# Side-chain swaps in an antibody Fv against a Marinicella NTF2 family protein

The target is a nuclear transport factor 2 (NTF2) family protein from Marinicella, or possibly one domain of it. The site is largely helical, with adjoining loops and strand edges.

Target sequence: MHTTDVAQKYFDLSNQAELATIADLIHPQATYSSDNTGLYYGRKSIMQMMQQFFALHQSLHWHIDSLKQLSDHIVEIEFTCKYITADDQGSRQGIERIVAVDGQIRHIEVQAINS

Starting Fv: VH: QVQLVQSGAEVKKPGSSVKVSCKASGYNVSKHAIHWVRQAPGQGLEWIGYIYLRDGETEYNQKFKDKATITADESTNTAYMELSSLRSEDTAVYYCARLDYGDAYWGQGTLVTVSS VL: DIQMTQSPSTLSASVGDRVTITCSASSSIRSIHWYQQKPGKAPKLLIYTTSNLQSGVPARFSGSGSGTEFTLTISSLQPDDFATYYCHQNNTVPWTFGQGTKVEVK

Predicted complex (target, then binder):
Amino acid sequence: MHTTDVAQKYFDLSNQAELATIADLIHPQATYSSDNTGLYYGRKSIMQMMQQFFALHQSLHWHIDSLKQLSDHIVEIEFTCKYITADDQGSRQGIERIVAVDGQIRHIEVQAINS
Amino acid sequence: QVQLVQSGAEVKKPGSSVKVSCKASGYNVSKHAIHWVRQAPGQGLEWIGYIYLRDGETEYNQKFKDKATITADESTNTAYMELSSLRSEDTAVYYCARLDYGDAYWGQGTLVTVSS
Amino acid sequence: DIQMTQSPSTLSASVGDRVTITCSASSSIRSIHWYQQKPGKAPKLLIYTTSNLQSGVPARFSGSGSGTEFTLTISSLQPDDFATYYCHQNNTVPWTFGQGTKVEVK
């Protein structure tokens, strides 16, 4: 599976909140870095963070604005995320970099940018 | 094709233990979680927990944390679930399953009967 | 824990009837799955992520809903559809099933 296909699948699953299936994409020793949620090591830790993050939102939708292969294993995604929480709703833009090898994610980096 | 084949039915006495096996075959079996789900007679489905065959990582429903122990043997692509301190209410069909996006694969089920 | 409550628990129906089963979650979730189970058999996935039909599932099955309320509809019940139906969420651990809805011959 090409790295771009992994990234597309990850976004599709995220938009459906299919956390069990997202976990299958995550290498057990993967790392995760996000301006919004912090730094995480390991599939279990990453999935716990994602469950908590998704639970804070009534709705989340990530639209891929561009997808660029930086190298054989690295994809950069510009996205727009529409969200609804108990207290707020809106949209924010970000850059996500996904490192994947053999169809599994080794690192996710999420960088928020000003909308 | 993904296939899950479980060990046969067991009849056990209260206080004993049982170990149910689930052999997985097919595409990417070691990269997907193997889930355990039980169904007591005439009852619905309850999720027990999962394991990854590749690395042994587990997660449990807290209800079953002290009842079930899930293990794996990657060399044979087999997951195991051991139920301890069996009581009559542990009588159920125990399924292993693999969940995938847009798909689900279930073992044939293993009936565990606990009676004196 | 998110509890999934199905209604009705048992439904008597005839071939050709429109059947609607509801599934209520104790807190908001984004999607659910529907399974069909016949006696002595493992569950079979019918609908994934609320409204998507699994390959090989007849078009008379449909799903809808959001938030805490979801439905499974069989537009014209067929003899093969007498079974027990379960909703299932895997958005939040522990992953939970509804208690089931048995659809039986009237």
């Amino acid at each position: 599976m090409h790295t771009t296909d992994v990234a597309q699948k990850y976004f599709d699953l995220s938009n459906q909140a299919e956390l069990a299936t997202i976990a299958d994409l995550i290498h057990p020793q993967a790392t995760y870095s996000s301006d919004n949620t912090g730094l995480y090591y390991g599939r279990k830790s990453i999935m716990q963070m994602m469950q908590q993050f998704f639970a804070l939102h009534q709705s989340l939708h990530w639209h891929i604005d561009s997808l660029k292969q930086l190298s054989d294993h690295i994809v950069e995604i510009e996205f727009t995320c529409k969200y609804i929480t108990a207290d707020d709703q809106g949209s924010r833009q970000g850059i996500e970099r996904i490192v994947a090898v053999d169809g599994q994610i080794r690192h996710i980096e999420v960088q928020a940018i000003n909308s | 094709q993904v296939q899950l084949v479980q060990s046969g039915a067991e009849v056990k006495k209260p206080g004993s233990s049982v170990k149910v096996s689930c052999k997985a075959s097919g595409y990417n079996v070691s990269k997907h979680a193997i889930h355990w789900v039980r169904q007591a007679p005439g009852q619905g489905l309850e999720w027990i927990g999962y394991i990854y065959l590749r690395d042994g990582e587990t997660e449990y429903n807290q209800k079953f944390k002290d009842k079930a122990t899930i293990t794996a043997d990657e060399s044979t692509n087999t997951a195991y679930m051991e139920l301890s301190s069996l009581r009559s209410e542990d009588t159920a069909v125990y399924y292993c399953a693999r969940l995938d996006y847009g798909d689900a694969y279930w073992g044939q089920g293993t009936l565990v009967t606990v009676s004196s | 824990d998110i509890q999934m409550t199905q209604s009705p628990s048992t439904l008597s129906a005839s071939v050709g009837d429109r059947v609607t089963i509801t599934c209520s979650a104790s807190s908001s979730i984004r999607s659910i799955h529907w399974y069909q189970q016949k006696p002595g058999k493992a569950p079979k996935l019918l609908i994934y992520t609320t409204s998507n039909l699994q390959s090989g599932v007849p078009a008379r099955f449909s799903g809808s809903g959001s938030g805490t309320e979801f439905t499974l509809t069989i537009s014209s019940l067929q003899p093969d559809d007498f079974a027990t139906y379960y909703c299932h969420q895997n958005n939040t651990v522990p992953w939970t099933f509804g208690q089931g809805t048995k659809v039986e011959v009237k």

Binder residues are marked HC (heavy chain) or LC (light chain) and numbered sequentially along each chain; unmarked residues are the target's. At the outset, the HC faces D24, R43 and K44, while the LC lies along Q16 to A20 and reaches Q51.

All structures and effects described here are predictions from models, untested by experiment. Each mutant is built from and compared with the working design, the best so far.

## HC Y52F and HC R54E

With these two CDR-H2 swaps, computed binding goes down sharply, and no reliable complex emerges. Phenylalanine lacks the hydroxyl with which HC Y52 can hydrogen-bond to D24, while glutamate reverses the charge of HC R54, a partner of Q104. Either could be responsible.

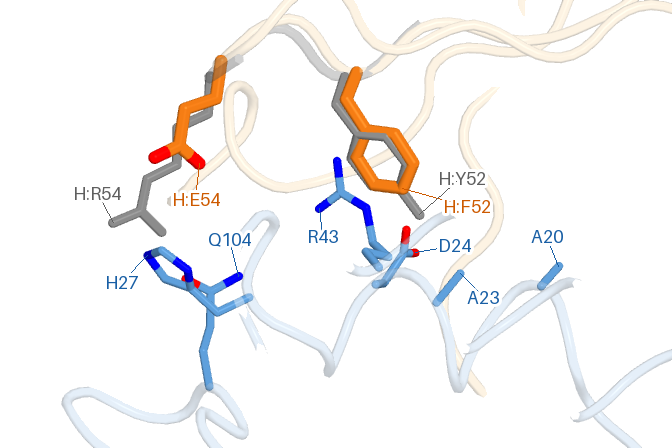
HC Y52F and HC R54E with D24, R43 and Q104; old side chains are gray, new ones orange and target residues blue. Only one of the repeated predictions is pictured each time, with dashes for its possible hydrogen bonds; the text goes by what most predictions agree on, which may be fewer bonds.

## HC Y101I

This CDR-H3 swap is computed to be strongly unfavorable, leaving the binder's placement uncertain. The tyrosine rests against L13, and a branched aliphatic side chain may be a poor substitute for its flat ring.

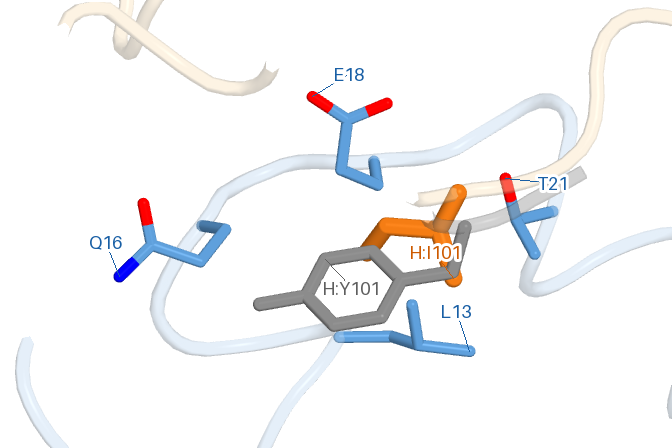
HC Y101I, overlaid on the earlier pose, with L13, Q16, E18 and T21.

## HC K31R and HC E59R

Computed binding falls steeply for this pair, which yields no dependable pose. HC K31 in CDR-H1 hydrogen-bonds to the D102 backbone, and HC E59 in CDR-H2 forms a salt bridge with K44. An arginine facing K44 plausibly brings repulsion, though the two swaps are not separated.

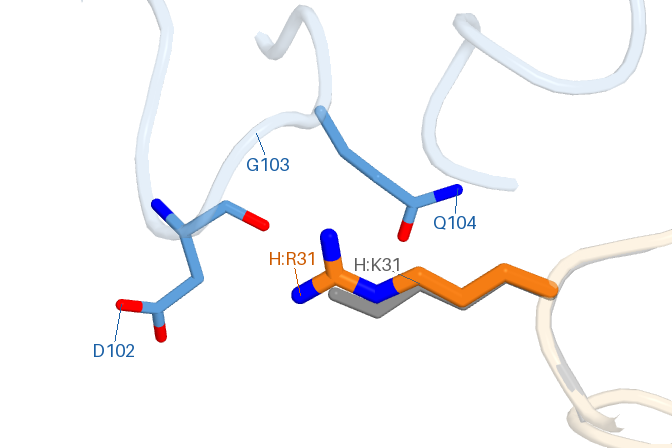
HC K31R, overlaid on the earlier pose, with D102, G103 and Q104.

## LC N91Q

Computed binding goes up with this CDR-L3 swap, and the mutant becomes the working design. The longer amide still touches A17 but loses the hydrogen bond to its backbone. Elsewhere, LC R30 gains a hydrogen bond to the N15 backbone and HC D100 approaches the like-charged D24. These mixed changes do not clearly explain the gain.

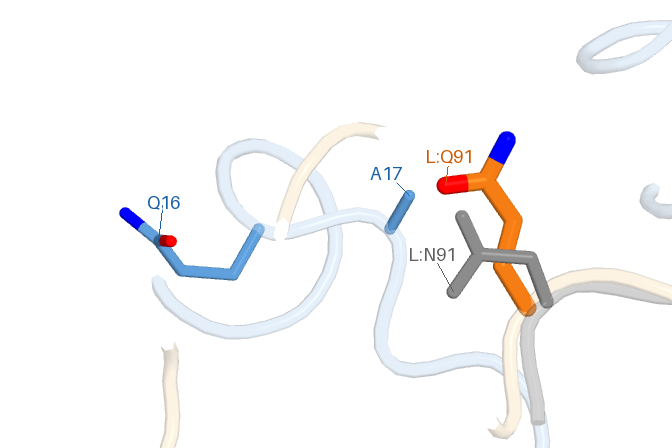
LC N91Q with Q16 and A17.

## HC Y52R and LC W95F

Together these swaps are computed to be highly unfavorable, with no convincing docked structure. Arginine puts a positive charge where the tyrosine lies against R43, and phenylalanine shrinks the CDR-L3 ring that covers A20. Both could contribute.

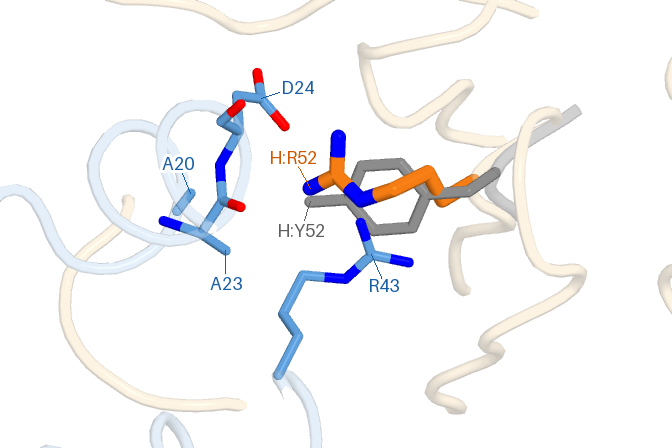
HC Y52R, overlaid on the earlier pose, with A20, A23, D24 and R43.

## LC Q91L

Leucine here sends computed binding far down. It contacts L19 instead of A17. Although LC T49 gains a hydrogen bond to E18, HC A33 loses its backbone bond to D24, and contacts with Q16 and Q104 disappear. The hydrophobic side chain may pull the binder out of register.

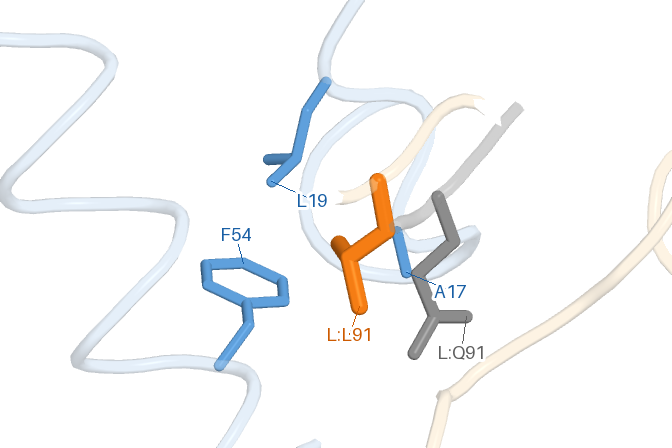
LC Q91L with A17, L19 and F54.

## HC E57N and HC D100N

Computed binding drops heavily when both acids become amides, and the pose cannot be trusted. HC E57 in CDR-H2 gives up the charge that pairs with R43, which may outweigh any relief of repulsion between HC D100 in CDR-H3 and D24.

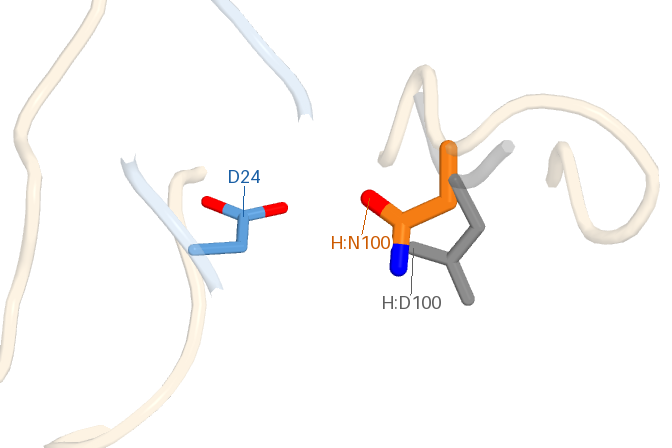
HC D100N, overlaid on the earlier pose, with D24.

## HC E57D

Shortening this acid is computed to be very unfavorable. Aspartate keeps the salt bridge with R43 but no longer lies against K44, suggesting that reach matters as well as charge.

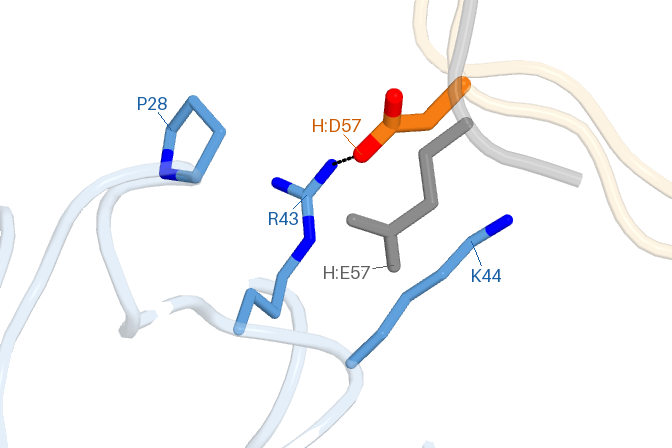
HC E57D with P28, R43 and K44.

## HC Y101H

Computed binding is essentially unchanged, so the tyrosine stays. Histidine retains the L13 contact while dropping one that the tyrosine now makes with E18. Set beside the isoleucine result, this suggests that a flat ring is the useful feature.

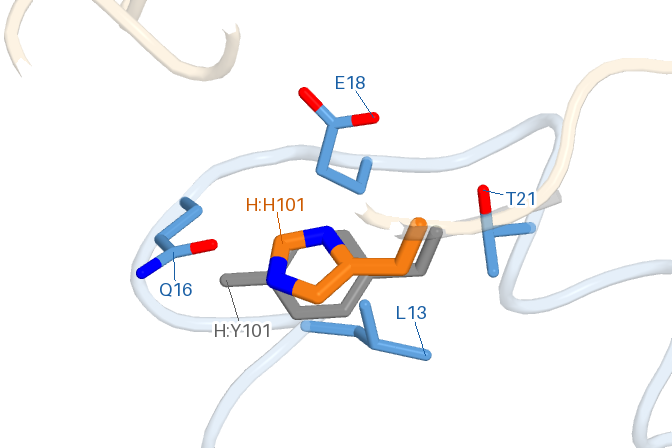
HC Y101H with L13, Q16, E18 and T21.

## LC N90T

This CDR-L3 swap is computed to be favorable and is carried forward. Threonine keeps the hydrogen bond to E18 and trades contact with A20 for a backbone-to-backbone bond with L19. HC Y52 also gains contact with A23, while the HC E59 salt bridge to K44 is lost. The branched side chain may settle the loop against the target's main chain.

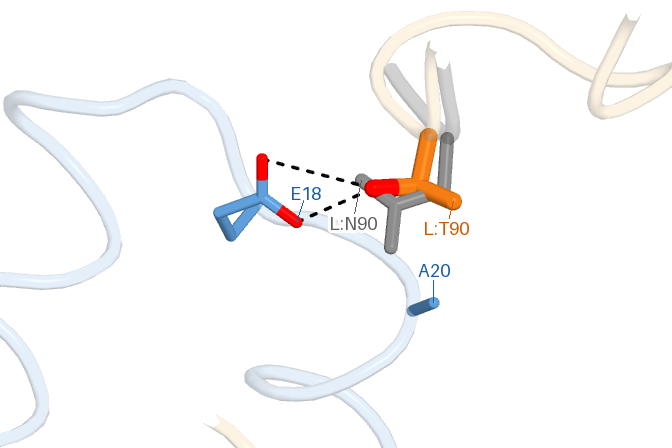
LC N90T with E18 and A20.

## HC L99V

Valine at this CDR-H3 position lowers computed binding. Both side chains only graze T21 and D24, so the effect is probably indirect. The new L19 bond and A23 contact vanish, even as HC E59 regains K44 and HC D100 moves away from D24.

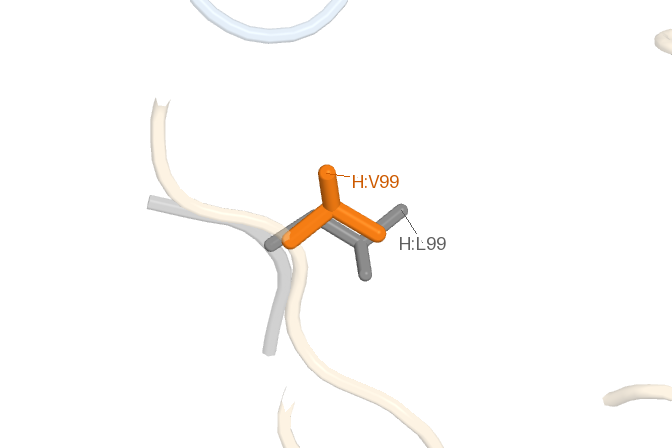
HC L99V, with no target residue near enough to be drawn.

## HC E57D with LC T90 in place

In the updated working design, computed binding again goes down, though less severely. Once more the R43 salt bridge survives and the K44 contact does not, which supports the need for glutamate's extra methylene.

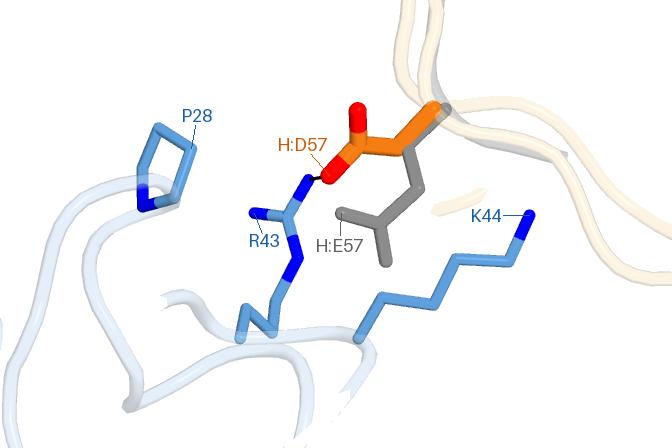
HC E57D beside P28, R43 and K44.

## LC T49S

This CDR-L2 swap is computed to be neutral and is not adopted. Serine touches Q16 but no longer E18, while LC T90 picks up contact with A20. The threonine methyl appears to contribute little.

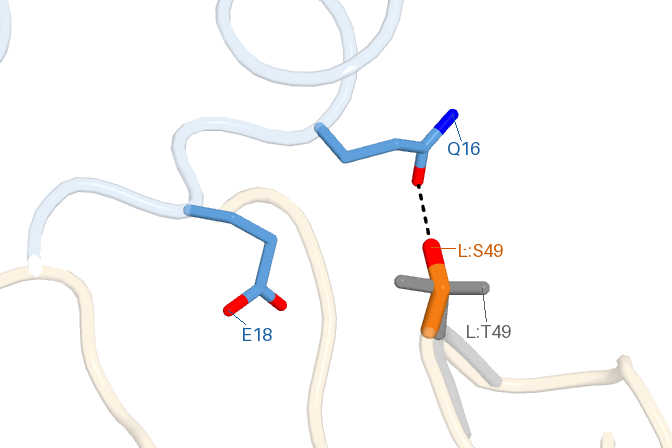
LC T49S with Q16 and E18.

## HC Y52H

Computed binding goes down a long way. Histidine still lies against A23 and R43 but loses every contact with D24, including hydrogen bonds to its side chain and backbone. HC K31 and HC E57 also lose their packing against Q104 and K44. The shorter ring probably cannot reach D24 as tyrosine does.

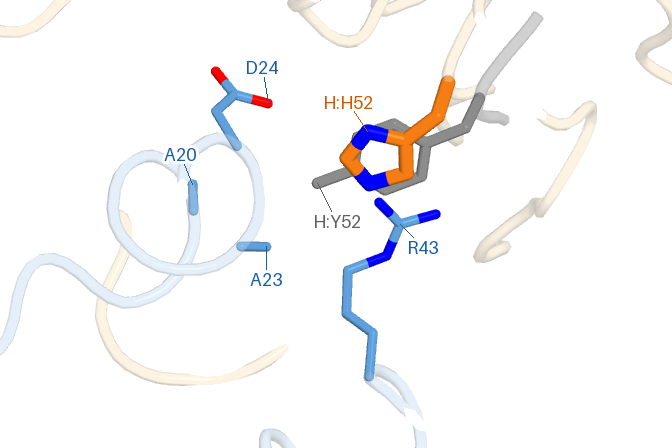
HC Y52H with A20, A23, D24 and R43.

## HC D100N and LC V93N

This pair is computed to be strongly unfavorable. HC N100 turns a like-charge approach into a hydrogen bond with D24, but LC N93 in CDR-L3 only brushes Q51, which the valine packs against and binds through its backbone. HC H32 also loses packing on D24, and HC Y52 on A23. One attractive new bond does not rescue the mutant, and neither swap can be blamed alone.

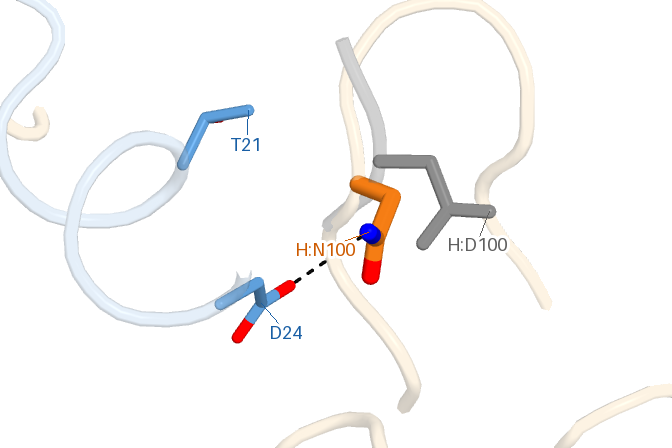
HC D100N with T21 and D24.

## HC R54Q and LC R30I

Replacing both arginines raises computed binding, and both swaps join the working design. HC R54 has come to make only a glancing contact with Q104, whereas glutamine hydrogen-bonds to it and packs against P28. In CDR-L1, LC I30 keeps the contacts with Q16 and A17 but gives up the N15 backbone bond. HC E59 recovers its K44 salt bridge, and LC T90 contacts A20. Shorter, neutral side chains may fit these edges better, although their separate shares are unknown.

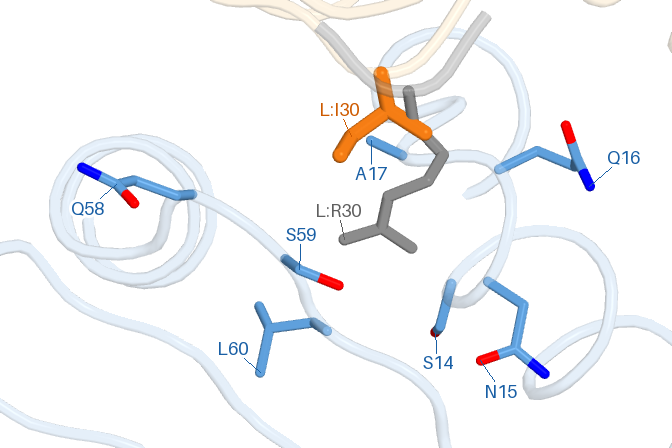
LC R30I with N15, Q16, A17 and L60.

## HC T58V

Computed binding holds level, and the threonine is kept. This CDR-H2 residue hydrogen-bonds to K44 through its backbone, which valine does equally, so the hydroxyl seems dispensable.

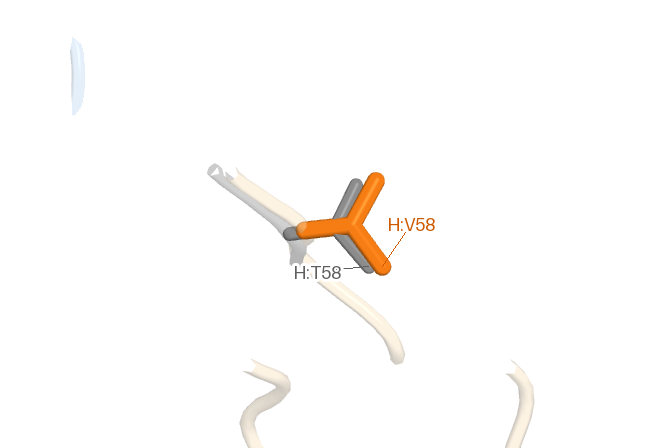
HC T58V, with no target residue close enough to appear.

## HC Y52W and LC S31N

For this pair, computed binding goes down drastically, and no credible pose is found. Tryptophan adds bulk and removes the hydroxyl beside D24, while asparagine enlarges a CDR-L1 serine that hydrogen-bonds to the Q16 backbone. Either site may be crowded.

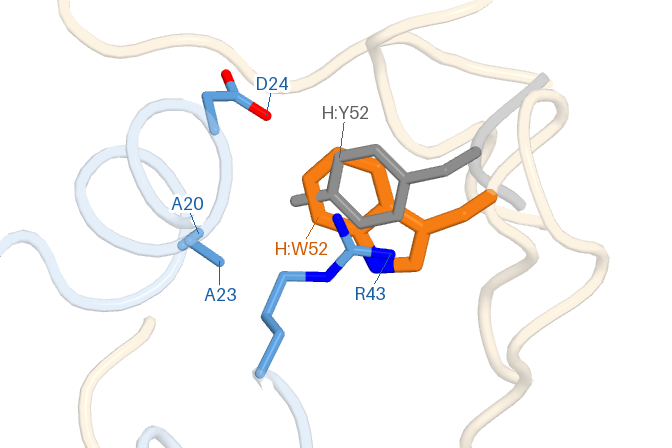
HC Y52W with A20, A23, D24 and R43.

## The resulting design

The best design carries HC R54Q, LC R30I, LC N90T and LC N91Q. Its computed binding is far above that of the start, and its interface is predicted with confidence.

Final Fv: VH: QVQLVQSGAEVKKPGSSVKVSCKASGYNVSKHAIHWVRQAPGQGLEWIGYIYLQDGETEYNQKFKDKATITADESTNTAYMELSSLRSEDTAVYYCARLDYGDAYWGQGTLVTVSS VL: DIQMTQSPSTLSASVGDRVTITCSASSSIISIHWYQQKPGKAPKLLIYTTSNLQSGVPARFSGSGSGTEFTLTISSLQPDDFATYYCHQTQTVPWTFGQGTKVEVK

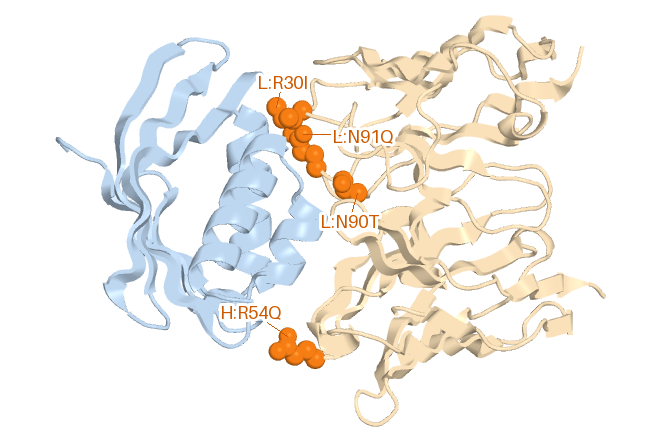
The final complex, with the target pale blue, the binder pale orange and the changed side chains as orange spheres.

## What the target wants from a binder

The predictions favor a hydrogen-bond network around D24, supplied by HC H32, the HC A33 backbone and HC Y52. Every mutant lacking that tyrosine fares much worse, although only histidine is tested alone. The neighboring R43 and K44 are met by acids at HC 55, 57 and 59, with glutamate's length preferred at HC 57. Near L13, HC 101 favors a flat ring, either tyrosine or histidine.

Along Q16 to A20, the models favor threonine at LC 90, bonding to E18 and the target's backbone, and glutamine at LC 91 against A17. Glutamine at HC 54 and isoleucine at LC 30 are favored as a pair, while LC 49 and HC 58 tolerate the conservative swaps tried.

The predictions argue against shortening HC E57 or HC L99, and against isoleucine at HC 101 or leucine at LC 91. Paired swaps also suggest, less firmly, avoiding positive charge opposite R43 and K44 and preserving the LC V93 contact with Q51.